# Fitting a minibinder to a DUF1795 protein

This site poses a problem of mixed chemistry. On the target, a DUF1795 domain-containing protein from Acetobacteraceae, nonpolar side chains lie among charged and polar ones, across strands, helices and loops. A binder must cover the greasy patches without burying a charge that has no partner. All structures and binding outcomes here are computed predictions, not measurements.

Target: MSLQGMTITCPEGWRDASMLIVSASAPSPSGLTPNLVITRETLSDSLPEDRIERLHEFVDRQIDQMETALADFREVSLRRATSARLTVELTIAWTSGGVPVTQSITYAYAGEKTVVISTATASQDHFSEIEPQFTKILQSFRIT

Starting design: MEISDEEELREFFSLLRILATSEYVALGGRSPDERAERFLEILLEIVYRFLEKRYERRRRRRR

Computed backbone of the complex, before any changes:
């Protein structure tokens, strides 16, 4: 599915700040609707020059922010980038308004300093059941 | 290594944008009033926790 066939012109002096958002058509039993958010982030020049170190430092800072700001935060798993695979995969758990959630986050380069961040969210008790759907959606995602 | 206050805020707002979006969508099955109330409570808690820790760190650095 293309996302409604929408196209927009971003002229010189303007920046693409778009997000892609898809959600399940029905909530899980907990009442939360599983969803996938895809964003872009331009990494700061203050980060290390080496691309792997740069990505790791950015993600490490993001994890510190999550630990500070998210209730009952827990780092479930972290798979760091290598020269053969410039992608970091992070899974976290936290309590959102009294509901335990799991988020699977992928950080992948999409340019010299641009990282695409995909964030798959579902309640903790439902995440493993819907995870194959998140995988299928992400496999269909293409950067042109 | 320590980052500047401005860079810390910028990185937090990057994270907050993702979380705010995912949480708002996650609440889509609720009535409009319930969705708004719950979303604001979640967002305020995230922001409050960040600001509280930031204040504590700045206080300690003054020594």
């Amino acid at each position: 599915m293309s996302l409604q066939g929408m196209t927009i012109t971003c002229p010189e002096g303007w920046r693409d700040a778009s997000m892609l958002i898809v959600s399940a058509s029905a909530p899980s039993p907990s009442g939360l609707t599983p969803n996938l958010v895809i964003t872009r982030e331009t990494l700061s020049d203050s980060l290390p020059e080496d691309r792997i170190e740069r990505l790791h430092e950015f993600v490490d800072r993001q994890i510190d922010q999550m630990e500070t700001a998210l209730a009952d935060f827990r780092e479930v798993s972290l798979r760091r980038a290598t020269s053969a695979r410039l992608t970091v995969e992070l899974t976290i758990a936290w309590t959102s308004g009294g509901v335990p959630v799991t988020q699977s986050i992928t950080y992948a380069y999409a340019g010299e300093k641009t990282v695409v961040i995909s964030t798959a969210t579902a309640s903790q008790d439902h995440f493993s059941e819907i995870e194959p759907q998140f995988t299928k959606i992400l496999q269909s995602f293409r950067i042109t | 290594m320590e980052i500047s206050d401005e860079e810390e805020l910028r990185e937090f707002f990057s994270l907050l944008r993702i979380l705010a979006t995912s949480e708002y969508v996650a609440l889509g099955g609720r009535s409009p009033d319930e969705r708004a109330e719950r979303f604001l409570e979640i967002l305020l808690e995230i922001v409050y926790r960040f600001l509280e820790k930031r204040y504590e760190r700045r206080r300690r650095r003054r020594r």

The binder has two helices. Each round changes the parent, the best design so far, and is compared with it. Residues are the binder's unless assigned to the target.

## The face of helix 1

Problem 1. True or false: E11R/S14K/R17V/I42L is predicted to outperform the parent.

Solution. False: it falls far short, with no reliable pose. In the parent's helix 1, E11 forms a salt bridge with target R61, S14 hydrogen-bonds to target E41, and R17 grips the target's R40 backbone. Arginine at 11 would face a like charge, while valine at 17 has no side-chain donor.

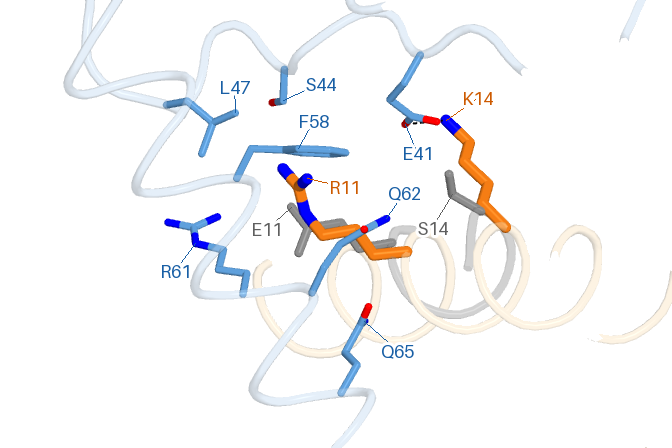
E11R and S14K near target E41 and R61, with old side chains gray, new ones orange and target residues blue. Throughout, dashed lines are the polar contacts of just the one model drawn; the discussion ignores those that don't recur across predictions.

Problem 2. What would you expect E7Y/L19F/E45A/R49K to do to binding?

Solution. Probably weaken it greatly; no dependable pose emerges. Tyrosine removes the charge pairing E7 with target R61, and phenylalanine may crowd the spot where L19 grazes target L70 and W94.

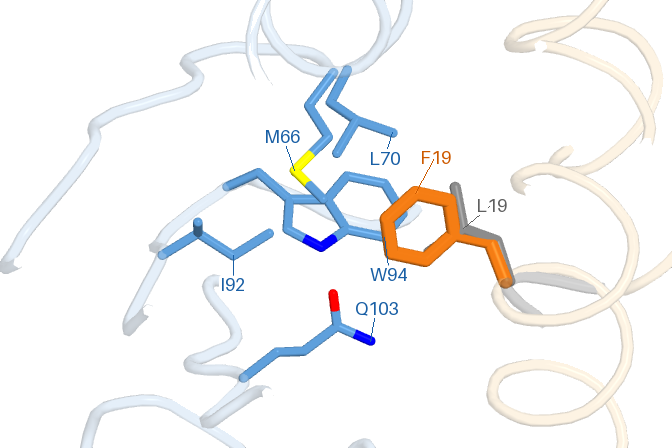
L19F near target L70, W94 and Q103.

Problem 3. What is the predicted verdict on E7Y/E11Y/S14H/A26L?

Solution. Very unfavorable, and the pose is uncertain. Both acids that pair with target R61 become neutral rings, plausibly costing electrostatic attraction.

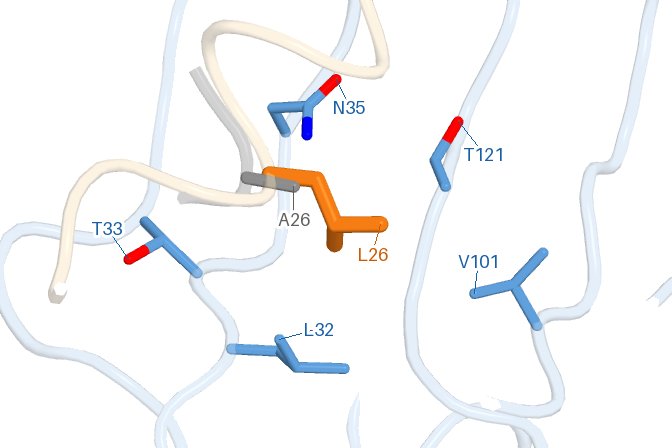
A26L near target L32, T33 and V101.

Problem 4. Suppose we swap in L19R/A26N. Is that a predicted upgrade?

Solution. No, a steep downgrade, without a credible pose. Arginine would bring charge beside the target's nonpolar L70 and W94, though asparagine at 26 may also contribute.

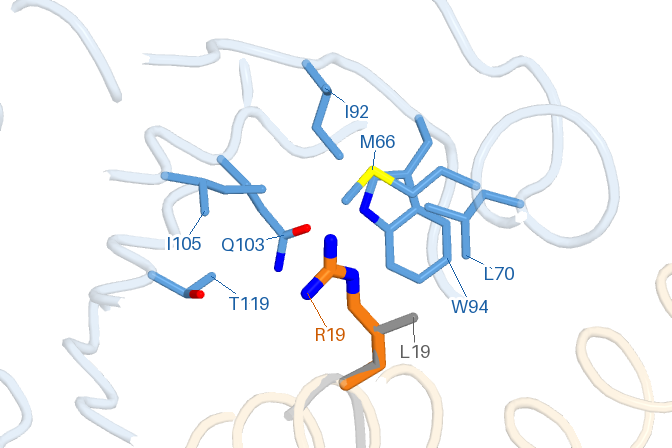
L19R near target M66, L70 and W94.

Problem 5. Is S14R/L15P/T21I/R38D predicted to bind less well than the parent?

Solution. Yes, far less well, with no settled pose. L15 rests against target Q65 and M66, and proline there probably distorts helix 1.

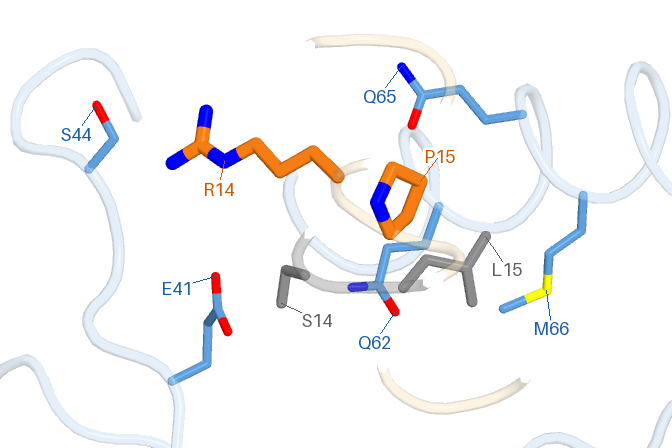
L15P and S14R near target E41, Q65 and M66.

## Around the end of helix 1

Problem 6. In the model, does Y24W/V25Y/A26M/R58L strengthen or weaken the complex?

Solution. It strengthens it, and becomes the parent. Y25 adds target I21 to valine's contact with target N35. M26 keeps alanine's backbone hydrogen bond to target T33 and reaches target L32, V101 and T121. Broader nonpolar coverage may help, but no single change can take the credit. W24 and L58 make no lasting target contact.

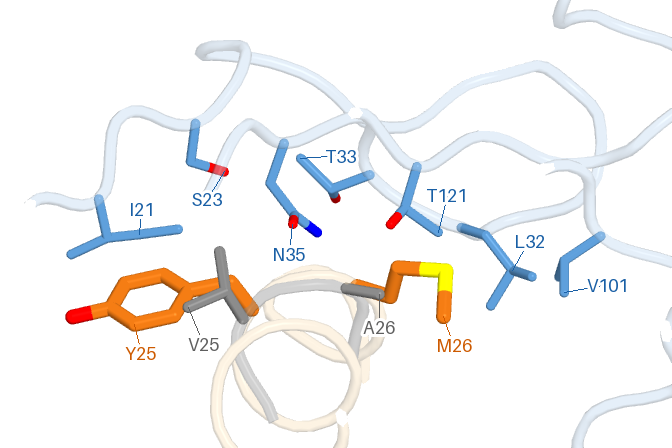
A26M and V25Y near target I21, L32, N35 and V101.

Problem 7. True or false: R30L/R38K is predicted to outperform the parent.

Solution. True, and both changes carry forward. In helix 2, K38 hydrogen-bonds to the target's G97 backbone just as arginine does, while loop position 30 loses its faint target contacts. The contacts do not explain the gain.

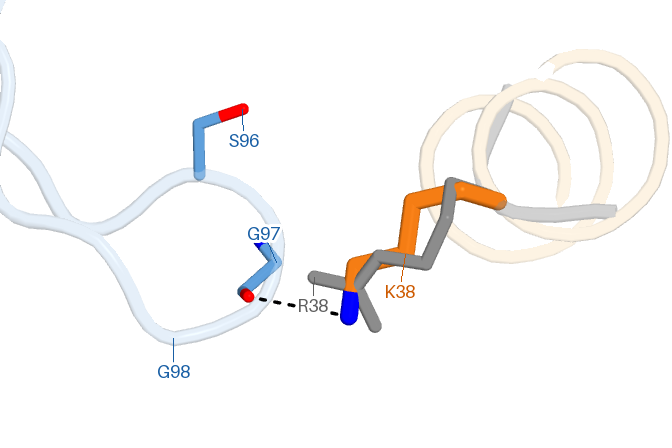
R38K near target S96 and G97.

Problem 8. What would you expect L15F/I18V/L27H/I42V to do to binding?

Solution. Probably weaken it sharply. F15 trades target Q65 for L70, and V18 trades target T39 for V37. E11 and R17 lose hydrogen bonds involving backbone atoms, suggesting that the reshaped side chains unseat helix 1.

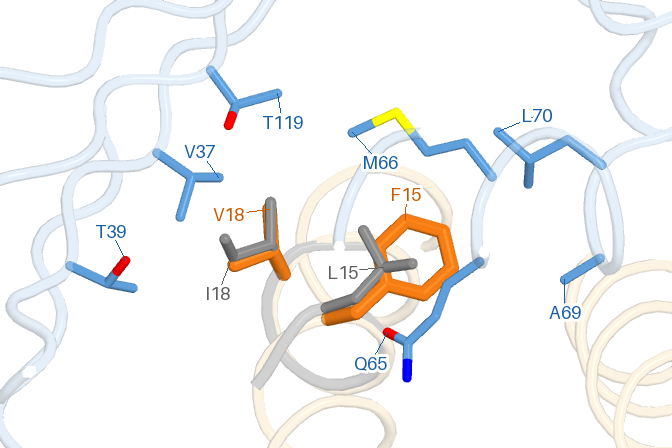
I18V and L15F near target V37, T39, M66 and L70.

Problem 9. What is the predicted verdict on E2T/M26A/E45D/Y48E?

Solution. Indifferent: no real change, so the parent stays. A26 gives up methionine's packing but retains the backbone bond to target T33. That packing looks dispensable, unless the other, peripheral changes compensate.

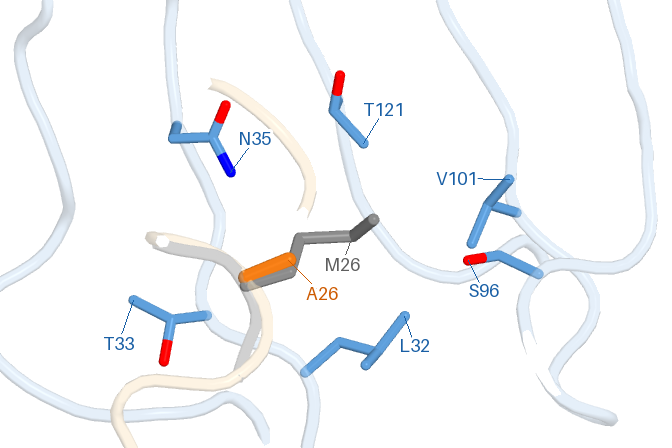
M26A near target L32, T33, V101 and T121.

## Where the binder meets strands and helix

Problem 10. Suppose we swap in E11D/S22E/L27F/F50M. Is that a predicted upgrade?

Solution. No, a downgrade. D11 keeps the salt bridge, and F27 and M50 pack more closely. However, E22 exchanges serine's side-chain bonds to target N35 and T121 for one to target Q103, and I46 leaves target W94. Fitting a larger, charged residue at 22 may be costly.

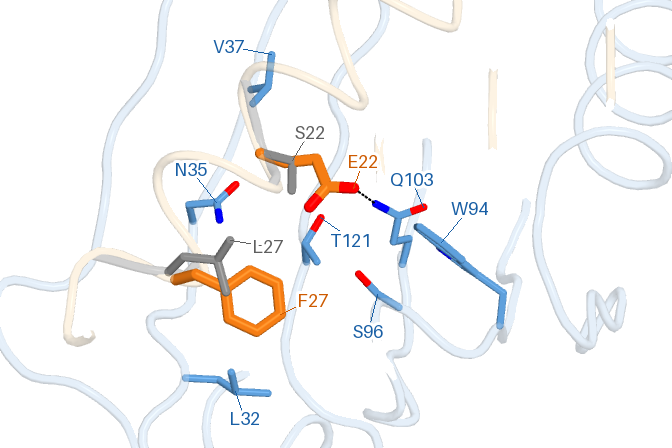
S22E and L27F near target L32, N35, Q103 and T121.

Problem 11. Is L15R/E23N predicted to bind less well than the parent?

Solution. Yes, less well. N23 preserves the hydrogen bond to target S96. R15 gains one to target Q62 but stops packing against target Q65, and E11 and R17 lose hydrogen bonds. A long, charged side chain seems a poor substitute for leucine beside target M66.

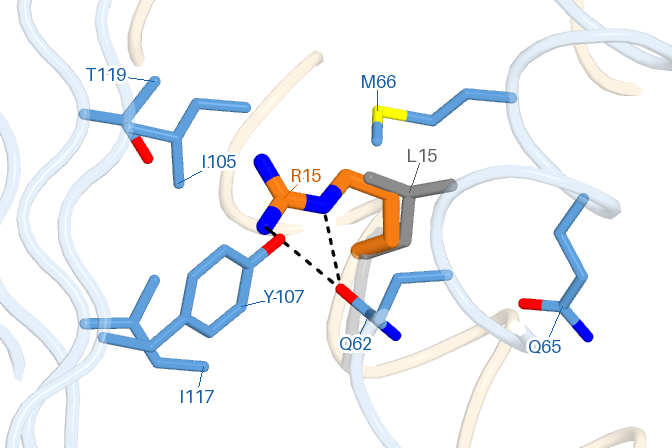
L15R near target Q62, Q65 and M66.

Problem 12. In the model, does L15S/I18M/I46G/R49V strengthen or weaken the complex?

Solution. It weakens it severely, leaving no trustworthy pose. Serine and glycine strip away nonpolar bulk that covers target M66, L70 and W94, and glycine may also loosen helix 2.

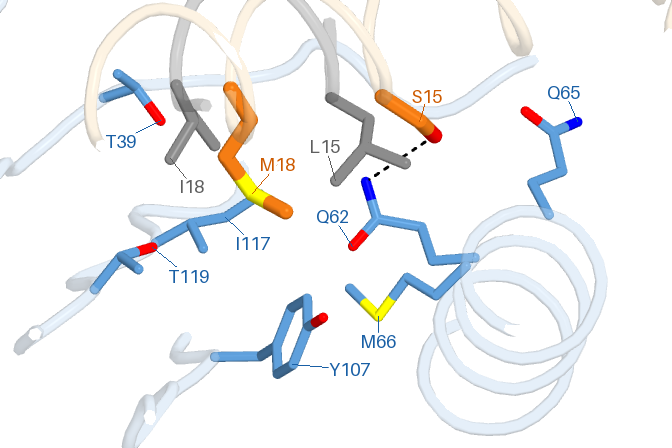
I18M and L15S near target T39, M66 and T119.

## Around target Q65 and across the strands

Problem 13. True or false: I3P/E8D/F50W/R62A is predicted to outperform the parent.

Solution. True, and it becomes the parent. Where F50 only brushes the target, W50 in helix 2 packs against target T68 and A69 and hydrogen-bonds to target Q65, as its ring NH allows. D8 in helix 1 adds a side-chain bond to that glutamine. Both plausibly help, even as E7 loses its salt bridge. P3 and A62 make little or no contact.

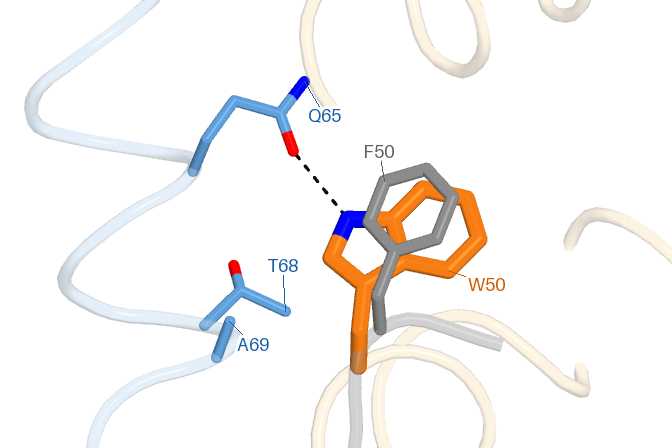
F50W near target Q65, T68 and A69.

Problem 14. What would you expect F12Y/Y25L/G28A/E45K to do to binding?

Solution. Probably weaken it. L25 still touches target I21 and N35, and the other changed positions remain marginal. I18 slips from target I117 and R49 from target L70, but the cause is unclear.

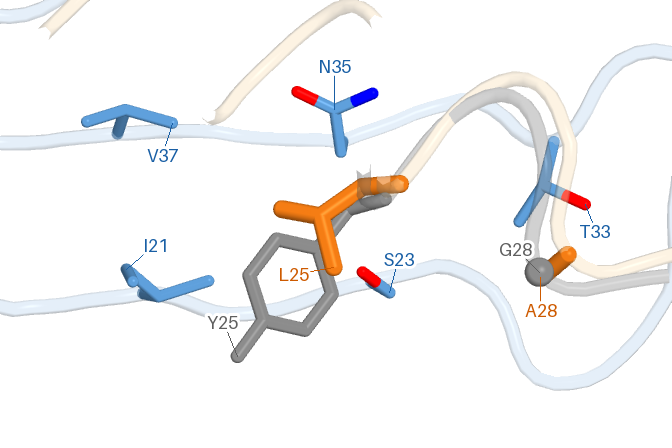
Y25L and G28A near target I21, T33 and N35.

Problem 15. What is the predicted verdict on E11D/S14E/L15Q/I18T?

Solution. Strongly unfavorable, with no convincing pose. E14 would confront target E41 with a like charge. Q15 and T18 put polar groups where the parent covers target M66 and I117, probably adding to the cost.

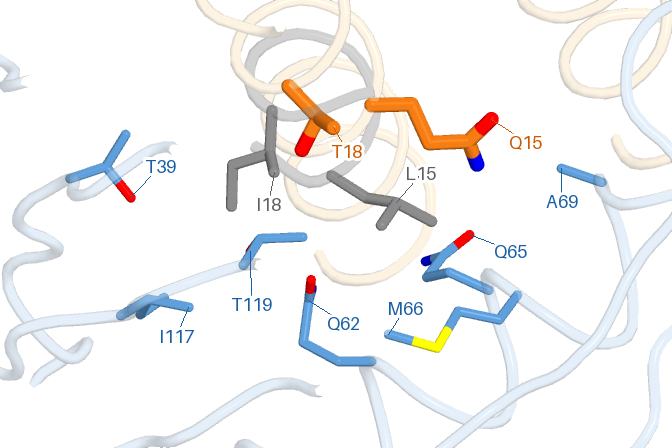
I18T and L15Q near target M66, I117 and T119, with the variant laid onto the parent's pose.

Problem 16. Suppose we swap in P3I/E7Q/L19K/E45Q. Is that a predicted upgrade?

Solution. No, a large downgrade. Q7 loses glutamate's hydrogen bond to target S46. K19 gains one to target Q103 but presses against target L70. As with arginine in round 4, sheltering a charge here may cost more than it returns.

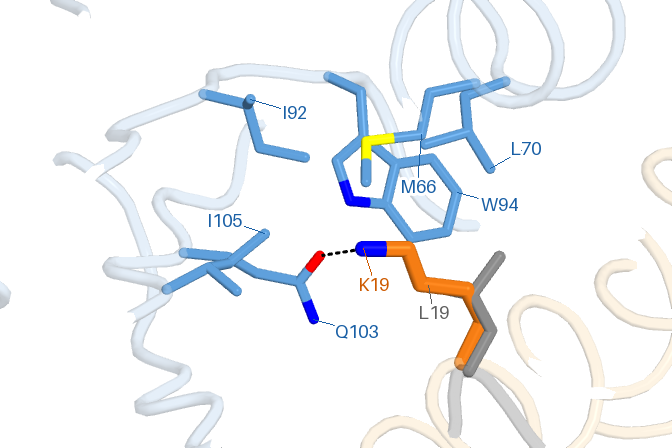
L19K near target L70, W94 and Q103.

## The two helices together

Problem 17. Is D8E/S14Q/E45P/R49P predicted to bind less well than the parent?

Solution. Yes, much less well. E8 loses aspartate's bonds to target Q65, while Q14 shifts its hydrogen bond from target E41 to the target's T42 backbone. P49 abandons arginine's packing, and W50 and K53 leave target T68. The prolines probably deform helix 2.

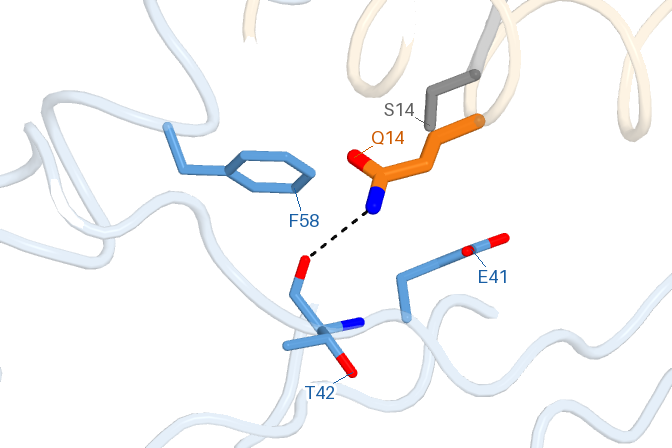
S14Q near target E41 and T42.

Problem 18. In the model, does L19I/W50F strengthen or weaken the complex?

Solution. It weakens it. I19 packs against target W94, but F50 lacks tryptophan's hydrogen bond to target Q65 and its snug fit on target T68 and A69. This supports a role for W50, although L19I may share the blame.

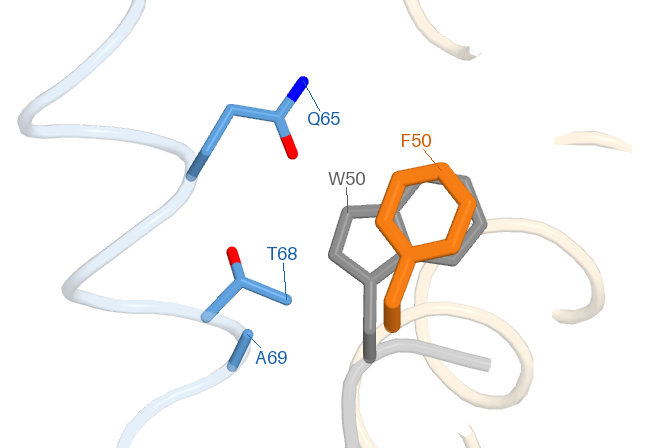
W50F near target Q65, T68 and A69.

## What this target wants

The best design comes from round 13 and includes the changes from rounds 6 and 7. It is predicted to bind far better than the start, with a confidently modelled interface.

Best design: MEPSDEEDLREFFSLLRILATSEWYMLGGLSPDERAEKFLEILLEIVYRWLEKRYERLRRRAR

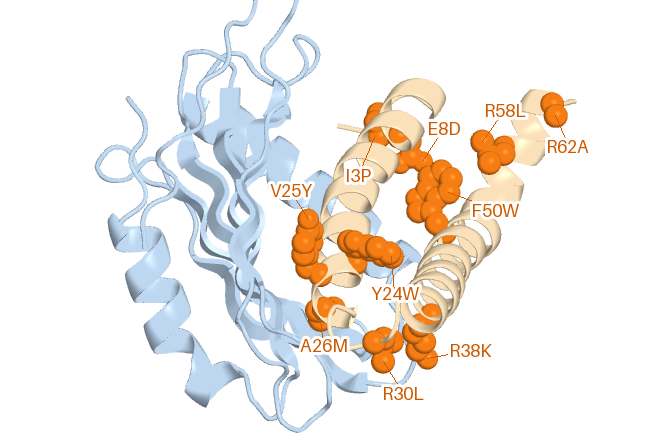
The whole final complex, with the target pale blue, the binder pale orange and side chains that differ from the start as orange spheres.

Because changes come in groups, these preferences are inferences. In helix 1, the predictions favor a nonpolar middle of L15, I18 and L19, facing target M66, I117 and L70. Around it they favor matched polar partners: acids at 7, 8 and 11 for target S46, Q65 and R61, a small S14 and a positive R17 for target E41, and a small S22 by target N35. Y25 extends the coverage, while position 26 keeps its backbone bond to target T33 with either alanine or methionine.

In helix 2, they favor K38 by the target's G97 backbone, nonpolar I46 on target W94, a long R49 along target A69 to A71, and W50, which both packs and hydrogen-bonds at the target's helix.

The predictions argue against charge at 15 or 19, like charges opposite target R61 or E41, shrinking the nonpolar contacts, and proline or glycine within the binding helices.